Reading an antibody interface with a bacterial DUF2917 protein

The target is a bacterial DUF2917 domain-containing protein, possibly a single domain of it: MDLRLLAEGPSFRLVAASVHGILWLQTHFESEHWELLAEGHVIVSRSDAETLMFDASEAGLNVSPLPSLSPTQHA

The starting design is an antibody Fv: VH: QVQLVQSGAEVKKPGASVKVSCKASGYTFTGYNIQWVRQAPGQGLEWMGEINPKYGITEYTENFKDRVTMTRDTSTSTVYMELSSLRSEDTAVYYCARRLRMSKIYSGMDVWGQGTLVTVSS VL: DIQMTQSPSSLSASVGDRVTITCGASENIIKYLNWYQQKPGKAPKLLIYGASNLEDGVPSRFSGSGSGTDFTLTISSLQPEDFATYYCQNSYGSTWTFGQGTKVEIK

Predicted complex (target, then binder):
Amino acid sequence: MDLRLLAEGPSFRLVAASVHGILWLQTHFESEHWELLAEGHVIVSRSDAETLMFDASEAGLNVSPLPSLSPTQHA
Amino acid sequence: QVQLVQSGAEVKKPGASVKVSCKASGYTFTGYNIQWVRQAPGQGLEWMGEINPKYGITEYTENFKDRVTMTRDTSTSTVYMELSSLRSEDTAVYYCARRLRMSKIYSGMDVWGQGTLVTVSS
Amino acid sequence: DIQMTQSPSSLSASVGDRVTITCGASENIIKYLNWYQQKPGKAPKLLIYGASNLEDGVPSRFSGSGSGTDFTLTISSLQPEDFATYYCQNSYGSTWTFGQGTKVEIK
């Protein structure tokens, strides 16, 4: 498990679950936010959570499933 | 020069549909979500929803989820918002706006389209 | 949905005045709060993001503060071009909501 997205009110809390997970997240967030990422204090919308899961899957990371995750692809 | 250019004003009858376009230029289209906000005459701003243009992922408010569809065409860097079953209270200016996709924890709608007036009258 | 309540709904002020607008959220939104300025017939303009971060190109007389449920926009010395309607907006969660707006008028 590299990344988890946990329910937090109307949003998701982003948690790195491995060193590989935190290093990968650092390519997606500016360095000013890396302490919040390491502390598990980053909140993302459902849209951003699903986007992250698609990007992480393409990068070969293991991500915990979201309830009702429904990816949409269009050209 | 970053900009969002919307299609022109529309006049519709109740029960019809309207499709508003929002063409992006001057930035990496798939790096930002496009949000839609409307404003009825003399009223405040109402957030309708957003689309992630990379994957086509959408989020709609409860009030609009049964009547709104947002789509994108990455080859033309264009987003579309279609609102169906129009009523007179849907008369408003419809704005598209971009927000940075999650590379910053905090972000807002930093670039807005010029707005599209949709008038619904019998 | 998270409700955003602005106070006051309108105010009258003179050039040079210090102006304060407040925004209350119905639940804790941490610092996921933006401020916008809108002039008649124009699209809104982002002023402040993340409660306190000044958007590039916005004059330094604008500042934002607060976290949790109570937020403030301050204009330290009101200028003629600052007469407009101001909106707060929560960016916490999956759906975003605006406050009802505060109209700042010339006295």
């Amino acid at each position: 498990m590299d990344l988890r997205l946990l329910a937090e009110g109307p949003s998701f809390r982003l948690v790195a679950a491995s060193v590989h997970g935190i290093l990968w997240l650092q390519t997606h967030f500016e360095s000013e936010h890396w302490e919040l990422l390491a502390e598990g204090h980053v909140i993302v919308s459902r849209s951003d959570a699903e986007t992250l899961m698609f990007d992480a899957s393409e990068a070969g990371l293991n991500v915990s499933p979201l309830p009702s995750l429904s990816p949409t692809q269009h050209a | 020069q970053v900009q969002l250019v919307q299609s022109g004003a529309e006049v519709k009858k109740p029960g019809a549909s309207v499709k508003v376009s929002c063409k992006a230029s001057g930035y990496t289209f798939t790096g930002y979500n496009i949000q839609w906000v409307r404003q009825a005459p003399g009223q405040g701003l109402e957030w309708m929803g957003e689309i992630n243009p990379k994957y086509g992922i959408t989020e709609y408010t409860e009030n609009f989820k049964d009547r709104v569809t947002m789509t994108r065409d990455t080859s033309t860097s264009t987003v579309y918002m279609e609102l169906s079953s129009l009523r007179s209270e849907d008369t408003a200016v419809y704005y598209c706006a971009r927000r940075l996709r999650m590379s910053k924890i905090y972000s807002g709608m930093d670039v807005w389209g010029q707005g599209t007036l949709v008038t619904v009258s019998s | 949905d998270i409700q955003m309540t602005q106070s006051p709904s309108s105010l009258s002020a003179s050039v040079g005045d210090r102006v304060t607008i407040t925004c209350g959220a119905s639940e804790n939104i941490i610092k996921y709060l933006n401020w916008y300025q809108q002039k008649p017939g124009k699209a809104p303009k982002l002023l402040i993001y993340g409660a306190s971060n000044l958007e590039d190109g916005v004059p330094s007389r604008f500042s934002g503060s607060g976290s949790g449920t109570d937020f403030t926009l301050t204009i330290s010395s009101l200028q003629p071009e600052d007469f407009a309607t101001y909106y707060c907006q929560n960016s916490y969660g999956s759906t975003w909501t605006f406050g009802q707006g505060t109209k700042v008028e010339i006295k």

Numbering runs sequentially along each chain. H: and L: mark heavy and light chain residues, and unprefixed residues belong to the target. All structures and outcomes come from computational predictions assessed at the interface, not from measurement.

CDR-H2 lies along the target's helical stretch from Arg46 to Glu58. CDR-H3 reaches from Asp48 across to Phe29 and His33, while the light chain meets Pro10, Ile43 and Arg46. Each step modifies the baseline, the best design so far.

1. Q: What do H:Gly56Thr in CDR-H2 and H:Arg101Lys in CDR-H3 do? A: The pair is predicted to be advantageous and becomes the baseline. Position 56 has no steady target contact either way. H:Lys101 gives up arginine's packing on Thr51 and salt bridge to Asp55, while H:Lys104 gains a bridge to Glu30. With hydrogen bonds also lost elsewhere, the contacts do not readily explain the gain.

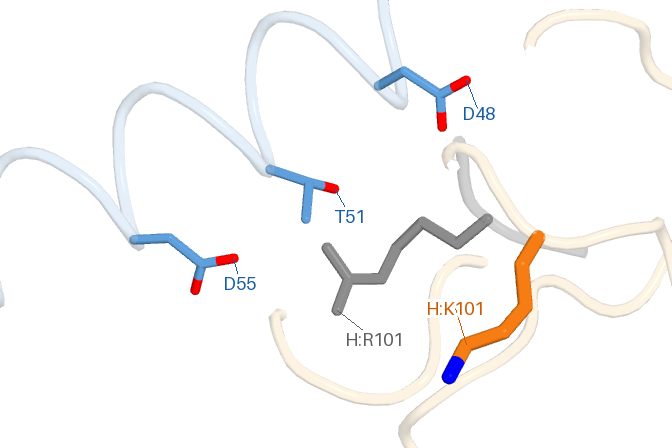
H:Arg101Lys beside Asp48, Thr51 and Asp55, with the old side chain gray, the new orange and target residues blue. Dashes in these pictures mark polar contacts in a single prediction; only those that persist from model to model count as bonds in the text.

2. Q: How do H:Tyr55Arg and H:Ser103Thr fare? A: The variant is expected to be a much weaker binder. Arginine forms salt bridges with Asp55 and Glu58, but loses tyrosine's packing on Thr51 and Asp55. H:Thr103 keeps the backbone bond to Glu30 and trades Phe29 for His28. Charge pairing may be a poor substitute for a ring lying against the helix.

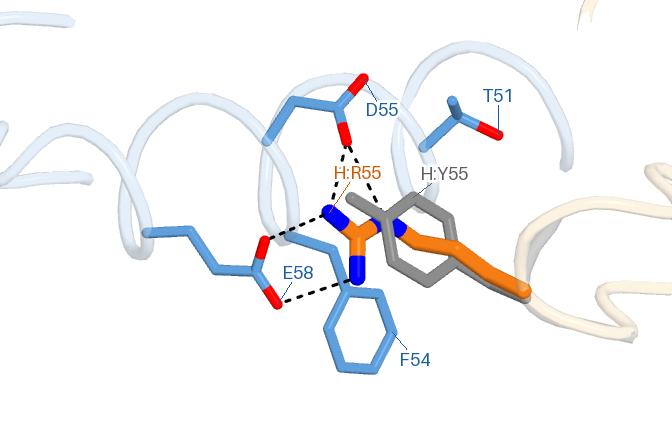
H:Tyr55Arg with Thr51, Phe54, Asp55 and Glu58.

3. Q: What follows from H:Thr58Ile, H:Met102Leu and H:Ile105Gly? A: Together they are predicted to be damaging. Position 58 loses its backbone hydrogen bond to Arg46, and H:Leu102 misses Thr51, which methionine reaches. Glycine only grazes Phe29 and His33 and leaves Val42, probably uncovering a hydrophobic patch that isoleucine fills.

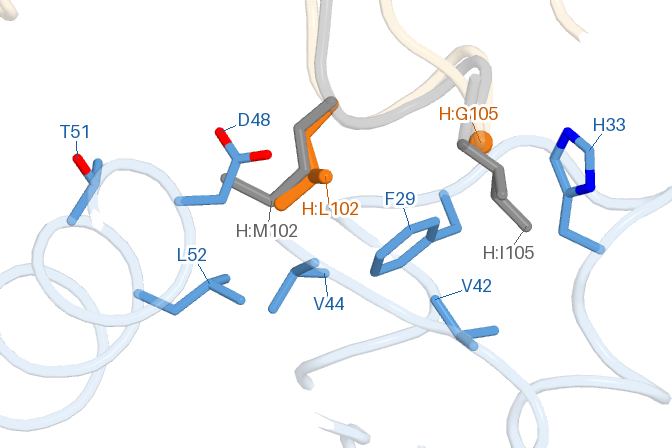
H:Met102Leu and H:Ile105Gly near Phe29, His33, Val42, Thr51 and Leu52.

4. Q: How do H:Ile57Met, L:Tyr32His and L:Tyr92Phe compare with the baseline? A: The combination is inferior by the score. Methionine retains Glu50 and Phe54 but loses Ser47 and Thr51. The shorter L:His32 no longer bonds to the Ile43 backbone, and L:Phe92, lacking a hydroxyl, drops the bond to the Glu8 backbone. Three polar links to Arg46 also vanish, so the cost may be shared.

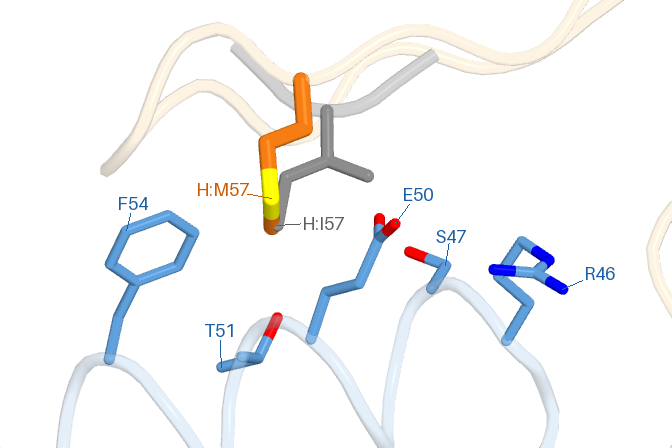
H:Ile57Met with Arg46, Ser47, Glu50, Thr51 and Phe54.

5. Q: What comes of H:Tyr55Ser, H:Glu59Lys and L:Gly93Asn? A: A far weaker binder is expected. No reliable pose emerges, so the new contacts are unknown. The replacements remove the ring on the helix, put a positive charge where glutamate pairs with Arg46, and enlarge a glycine whose backbone bonds to Ser11. Any of these could contribute.

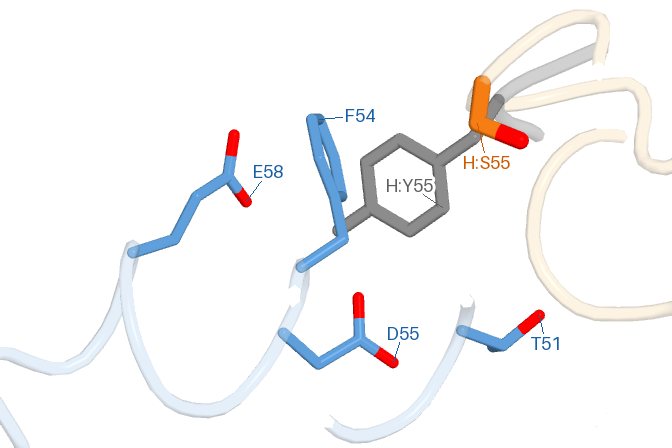
The H:Tyr55Ser site with Thr51, Phe54, Asp55 and Glu58.

6. Q: What about H:Tyr55Pro with L:Thr95Val? A: This is predicted to be severely damaging. Proline still touches Thr51 and Phe54 but cannot supply tyrosine's hydrogen bond to Asp55. Nearby, H:Lys54 loses its bridge to Asp55 and H:Ile57 leaves Phe54. Light chain position 95 makes no steady contact either way, so disruption of CDR-H2 seems the likelier cause.

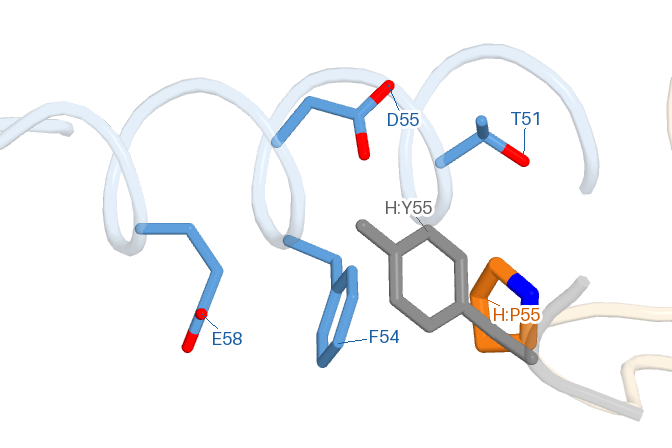
H:Tyr55Pro with Thr51, Phe54, Asp55 and Glu58.

7. Q: What happens with H:Leu100Pro and the reversion H:Lys101Arg? A: The result is inferior by the score. Arginine recovers Thr51 and Asp55, but the H:Lys104 bridge to Glu30 disappears. Neither residue at position 100 steadily touches the target, though proline could constrain the loop. A restored salt bridge does not guarantee a better design.

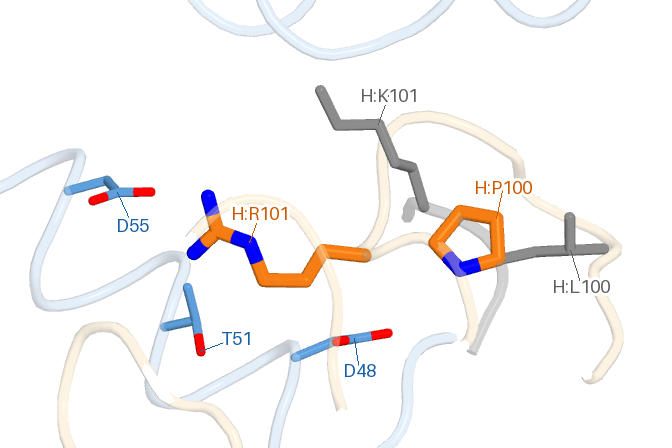
H:Lys101Arg and H:Leu100Pro with Asp48, Thr51 and Asp55.

8. Q: Where do H:Ile105Phe, L:Glu27Lys and L:Tyr32Val lead? A: They are expected to give a weaker binder. Phenylalanine keeps His33 and reaches Leu36 but leaves Phe29 and Val42, perhaps because a flat ring fits differently. In CDR-L1, valine loses both of tyrosine's interactions with Ile43, while position 27 has no steady contact before or after.

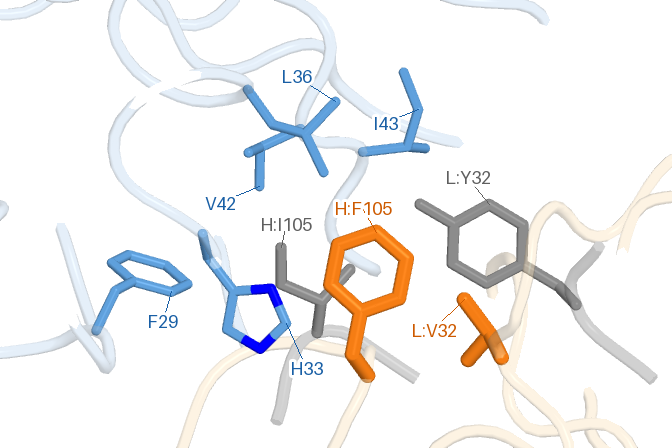
H:Ile105Phe and L:Tyr32Val near Phe29, His33, Leu36, Val42 and Ile43.

9. Q: How does CDR-L3 respond to L:Gly93Ile and L:Ser94Leu? A: The variant is far inferior by the score. Isoleucine rests on Pro10 but forfeits glycine's backbone bond to Ser11. Leucine cannot replace serine's hydrogen bond to the Arg46 backbone and finds no steady partner. This edge of the interface appears to value hydrogen bonding over hydrophobic bulk.

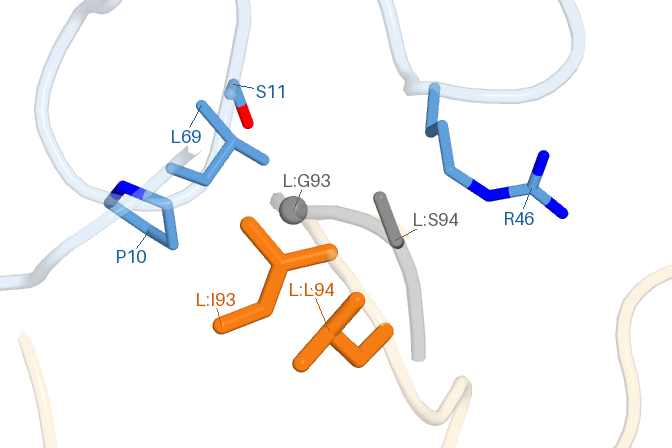
L:Gly93Ile and L:Ser94Leu with Pro10, Ser11, Arg46 and Leu69.

10. Q: What is the effect of H:Thr58Ala, L:Tyr92Phe and L:Ser94Thr? A: The set is predicted to be damaging. Threonine keeps the bond to Arg46 and adds bonds to the Pro10 backbone. However, H:Ala58 loses its backbone link to Arg46, and L:Phe92 loses Glu8 while adding packing on Ser11. Those losses may outweigh the additions.

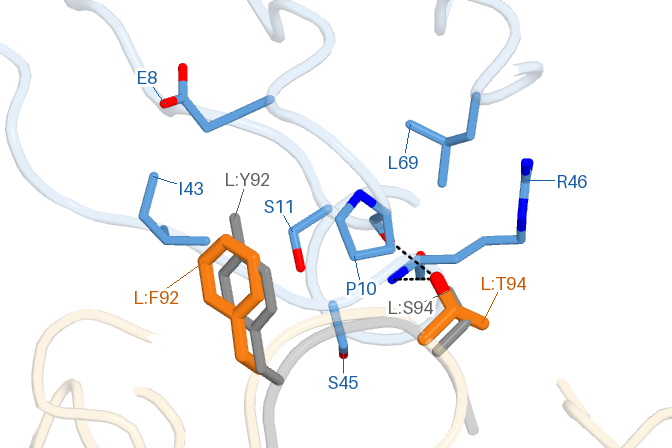
L:Tyr92Phe and L:Ser94Thr near Glu8, Pro10, Ser11, Ile43 and Arg46.

11. Q: How do H:Asn52Gln and L:Gly93Thr perform? A: Weaker binding is expected. The longer glutamine leans on Thr51 without asparagine's hydrogen bond, suggesting that reach matters here. L:Thr93 touches Pro10, and the backbone bond to Ser11 passes from position 93 to L:Tyr92.

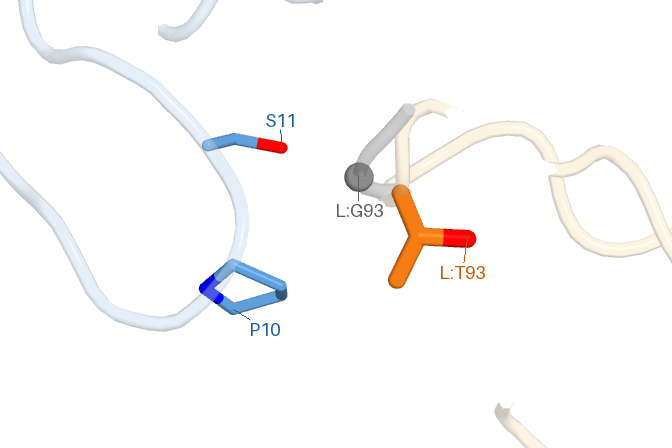
L:Gly93Thr with Pro10 and Ser11.

12. Q: What results from H:Ile57Leu, H:Lys104Arg and L:Gly93His? A: The trio is predicted to be very damaging. Leucine, like methionine, misses Ser47 and Thr51, hinting that isoleucine's branching suits the helix. Arginine preserves the Glu30 bridge. Histidine takes up Pro10 in place of the Ser11 bond, while L:Tyr92 leaves Pro10 and L:Ser94 loses Arg46, possibly through crowding.

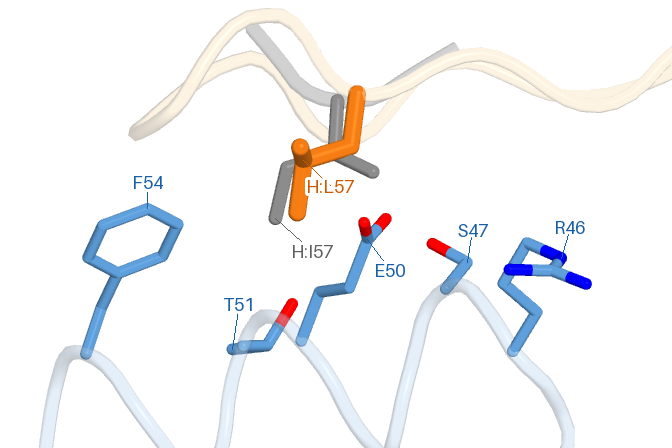
H:Ile57Leu with Arg46, Ser47, Glu50, Thr51 and Phe54.

13. Q: What do H:Ile105Leu, L:Glu27Leu and L:Ser94Gln bring? A: The variant is expected to be a stronger binder and becomes the baseline. H:Leu105 holds His33 and Val42 but releases Phe29, and position 27 still makes no steady contact. Glutamine's long polar side chain bonds to the backbones of both Pro10 and Arg46 and packs against Arg46 and Leu69. That wider reach plausibly helps, although no replacement is tested alone.

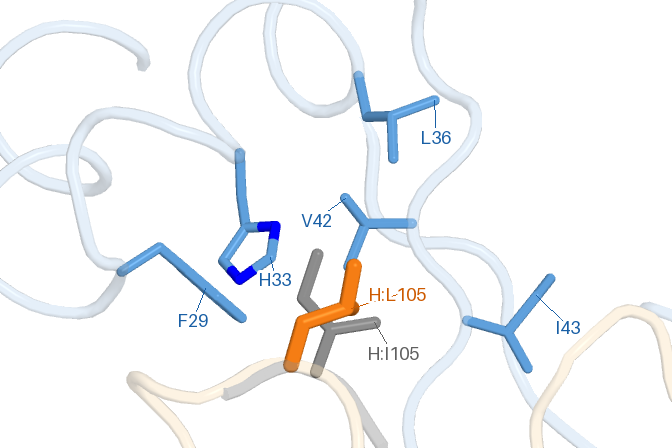
H:Ile105Leu with Phe29, His33, Leu36, Val42 and Ile43.

14. Q: How do H:Tyr55Lys, H:Lys104Tyr and L:Gln94Thr turn out? A: By the score, they are greatly inferior. The pose shifts, and H:Lys55 keeps none of tyrosine's helix contacts. H:Tyr104 abandons Glu30 and His33 for Phe29, Thr51, Leu52 and Asp55. L:Thr94 bonds to Pro10 and Ser11 but loses Arg46 and Leu69. The new contacts apparently cannot make up for the lost anchors.

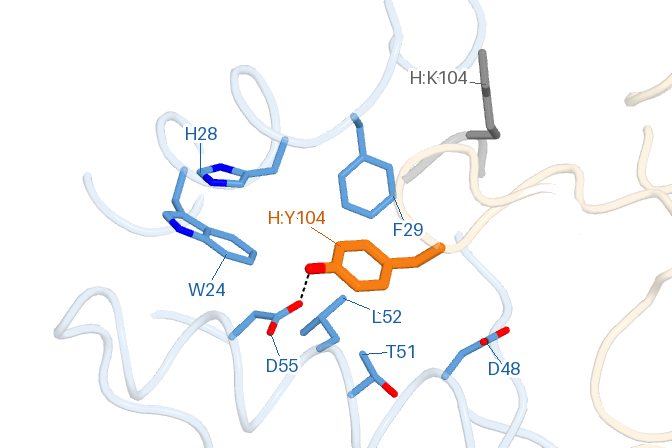
H:Lys104Tyr near Phe29, Thr51, Leu52 and Asp55, with the old binder laid onto the new pose.

15. Q: What do H:Ile57Glu and H:Leu105Glu produce? A: A much weaker binder is expected. The complex cannot be modelled with confidence. Both replacements put charge where hydrocarbon packs, beside Glu50 and Phe54 in one case and His33 and Val42 in the other. Charge burial and repulsion are plausible causes.

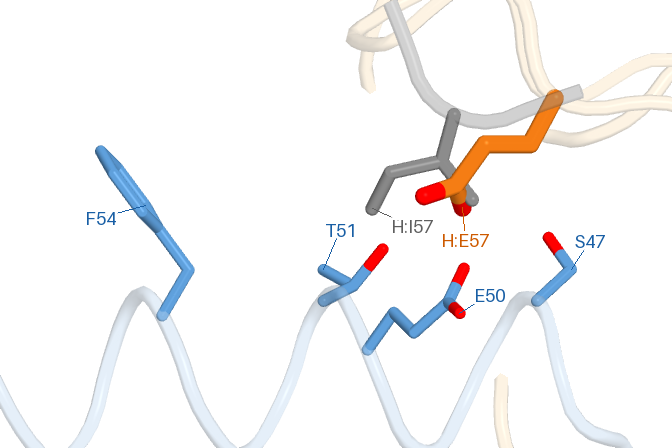
The H:Ile57Glu site with Ser47, Glu50, Thr51 and Phe54.

The best design comes from step 13 and carries H:Gly56Thr, H:Arg101Lys, H:Ile105Leu, L:Glu27Leu and L:Ser94Gln. It is far superior to the start by the score, with a confidently predicted interface.

Its sequence is: VH: QVQLVQSGAEVKKPGASVKVSCKASGYTFTGYNIQWVRQAPGQGLEWMGEINPKYTITEYTENFKDRVTMTRDTSTSTVYMELSSLRSEDTAVYYCARRLKMSKLYSGMDVWGQGTLVTVSS VL: DIQMTQSPSSLSASVGDRVTITCGASLNIIKYLNWYQQKPGKAPKLLIYGASNLEDGVPSRFSGSGSGTDFTLTISSLQPEDFATYYCQNSYGQTWTFGQGTKVEIK

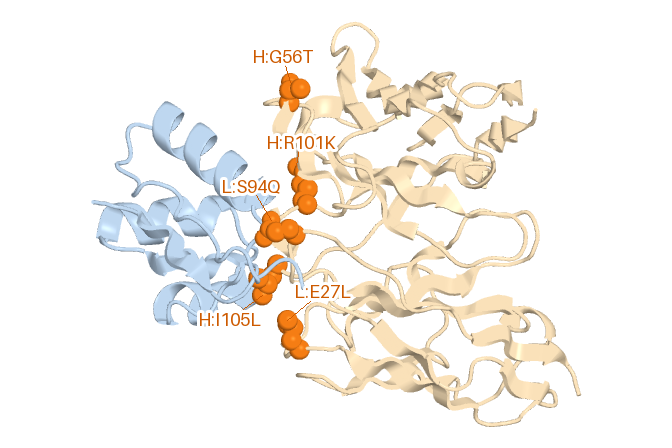
The final complex, with the target pale blue, the binder pale orange and side chains that differ from the start as orange spheres.

Because the replacements come in groups, preferences at single positions are inferences. Along the target helix, the predictions favor H:Tyr55 for both packing and hydrogen bonding, branched H:Ile57 beside it, and a short amide at H:Asn52. H:Met102 covers Phe29 and Leu52, while leucine or isoleucine at heavy chain position 105 covers His33 and Val42. Complementary charges pair H:Lys54 with Asp55, H:Glu59 with Arg46, H:Arg99 with Asp48 and H:Lys104 with Glu30.

In the light chain, the predictions favor L:Tyr32 and L:Tyr92 around Ile43, a compact L:Gly93, and a long hydrogen-bonding L:Gln94 spanning Pro10 and Arg46. They argue against replacing H:Tyr55, enlarging L:Gly93, putting charge into the hydrophobic packing sites, or trading CDR-L3's hydrogen bonds for nonpolar bulk.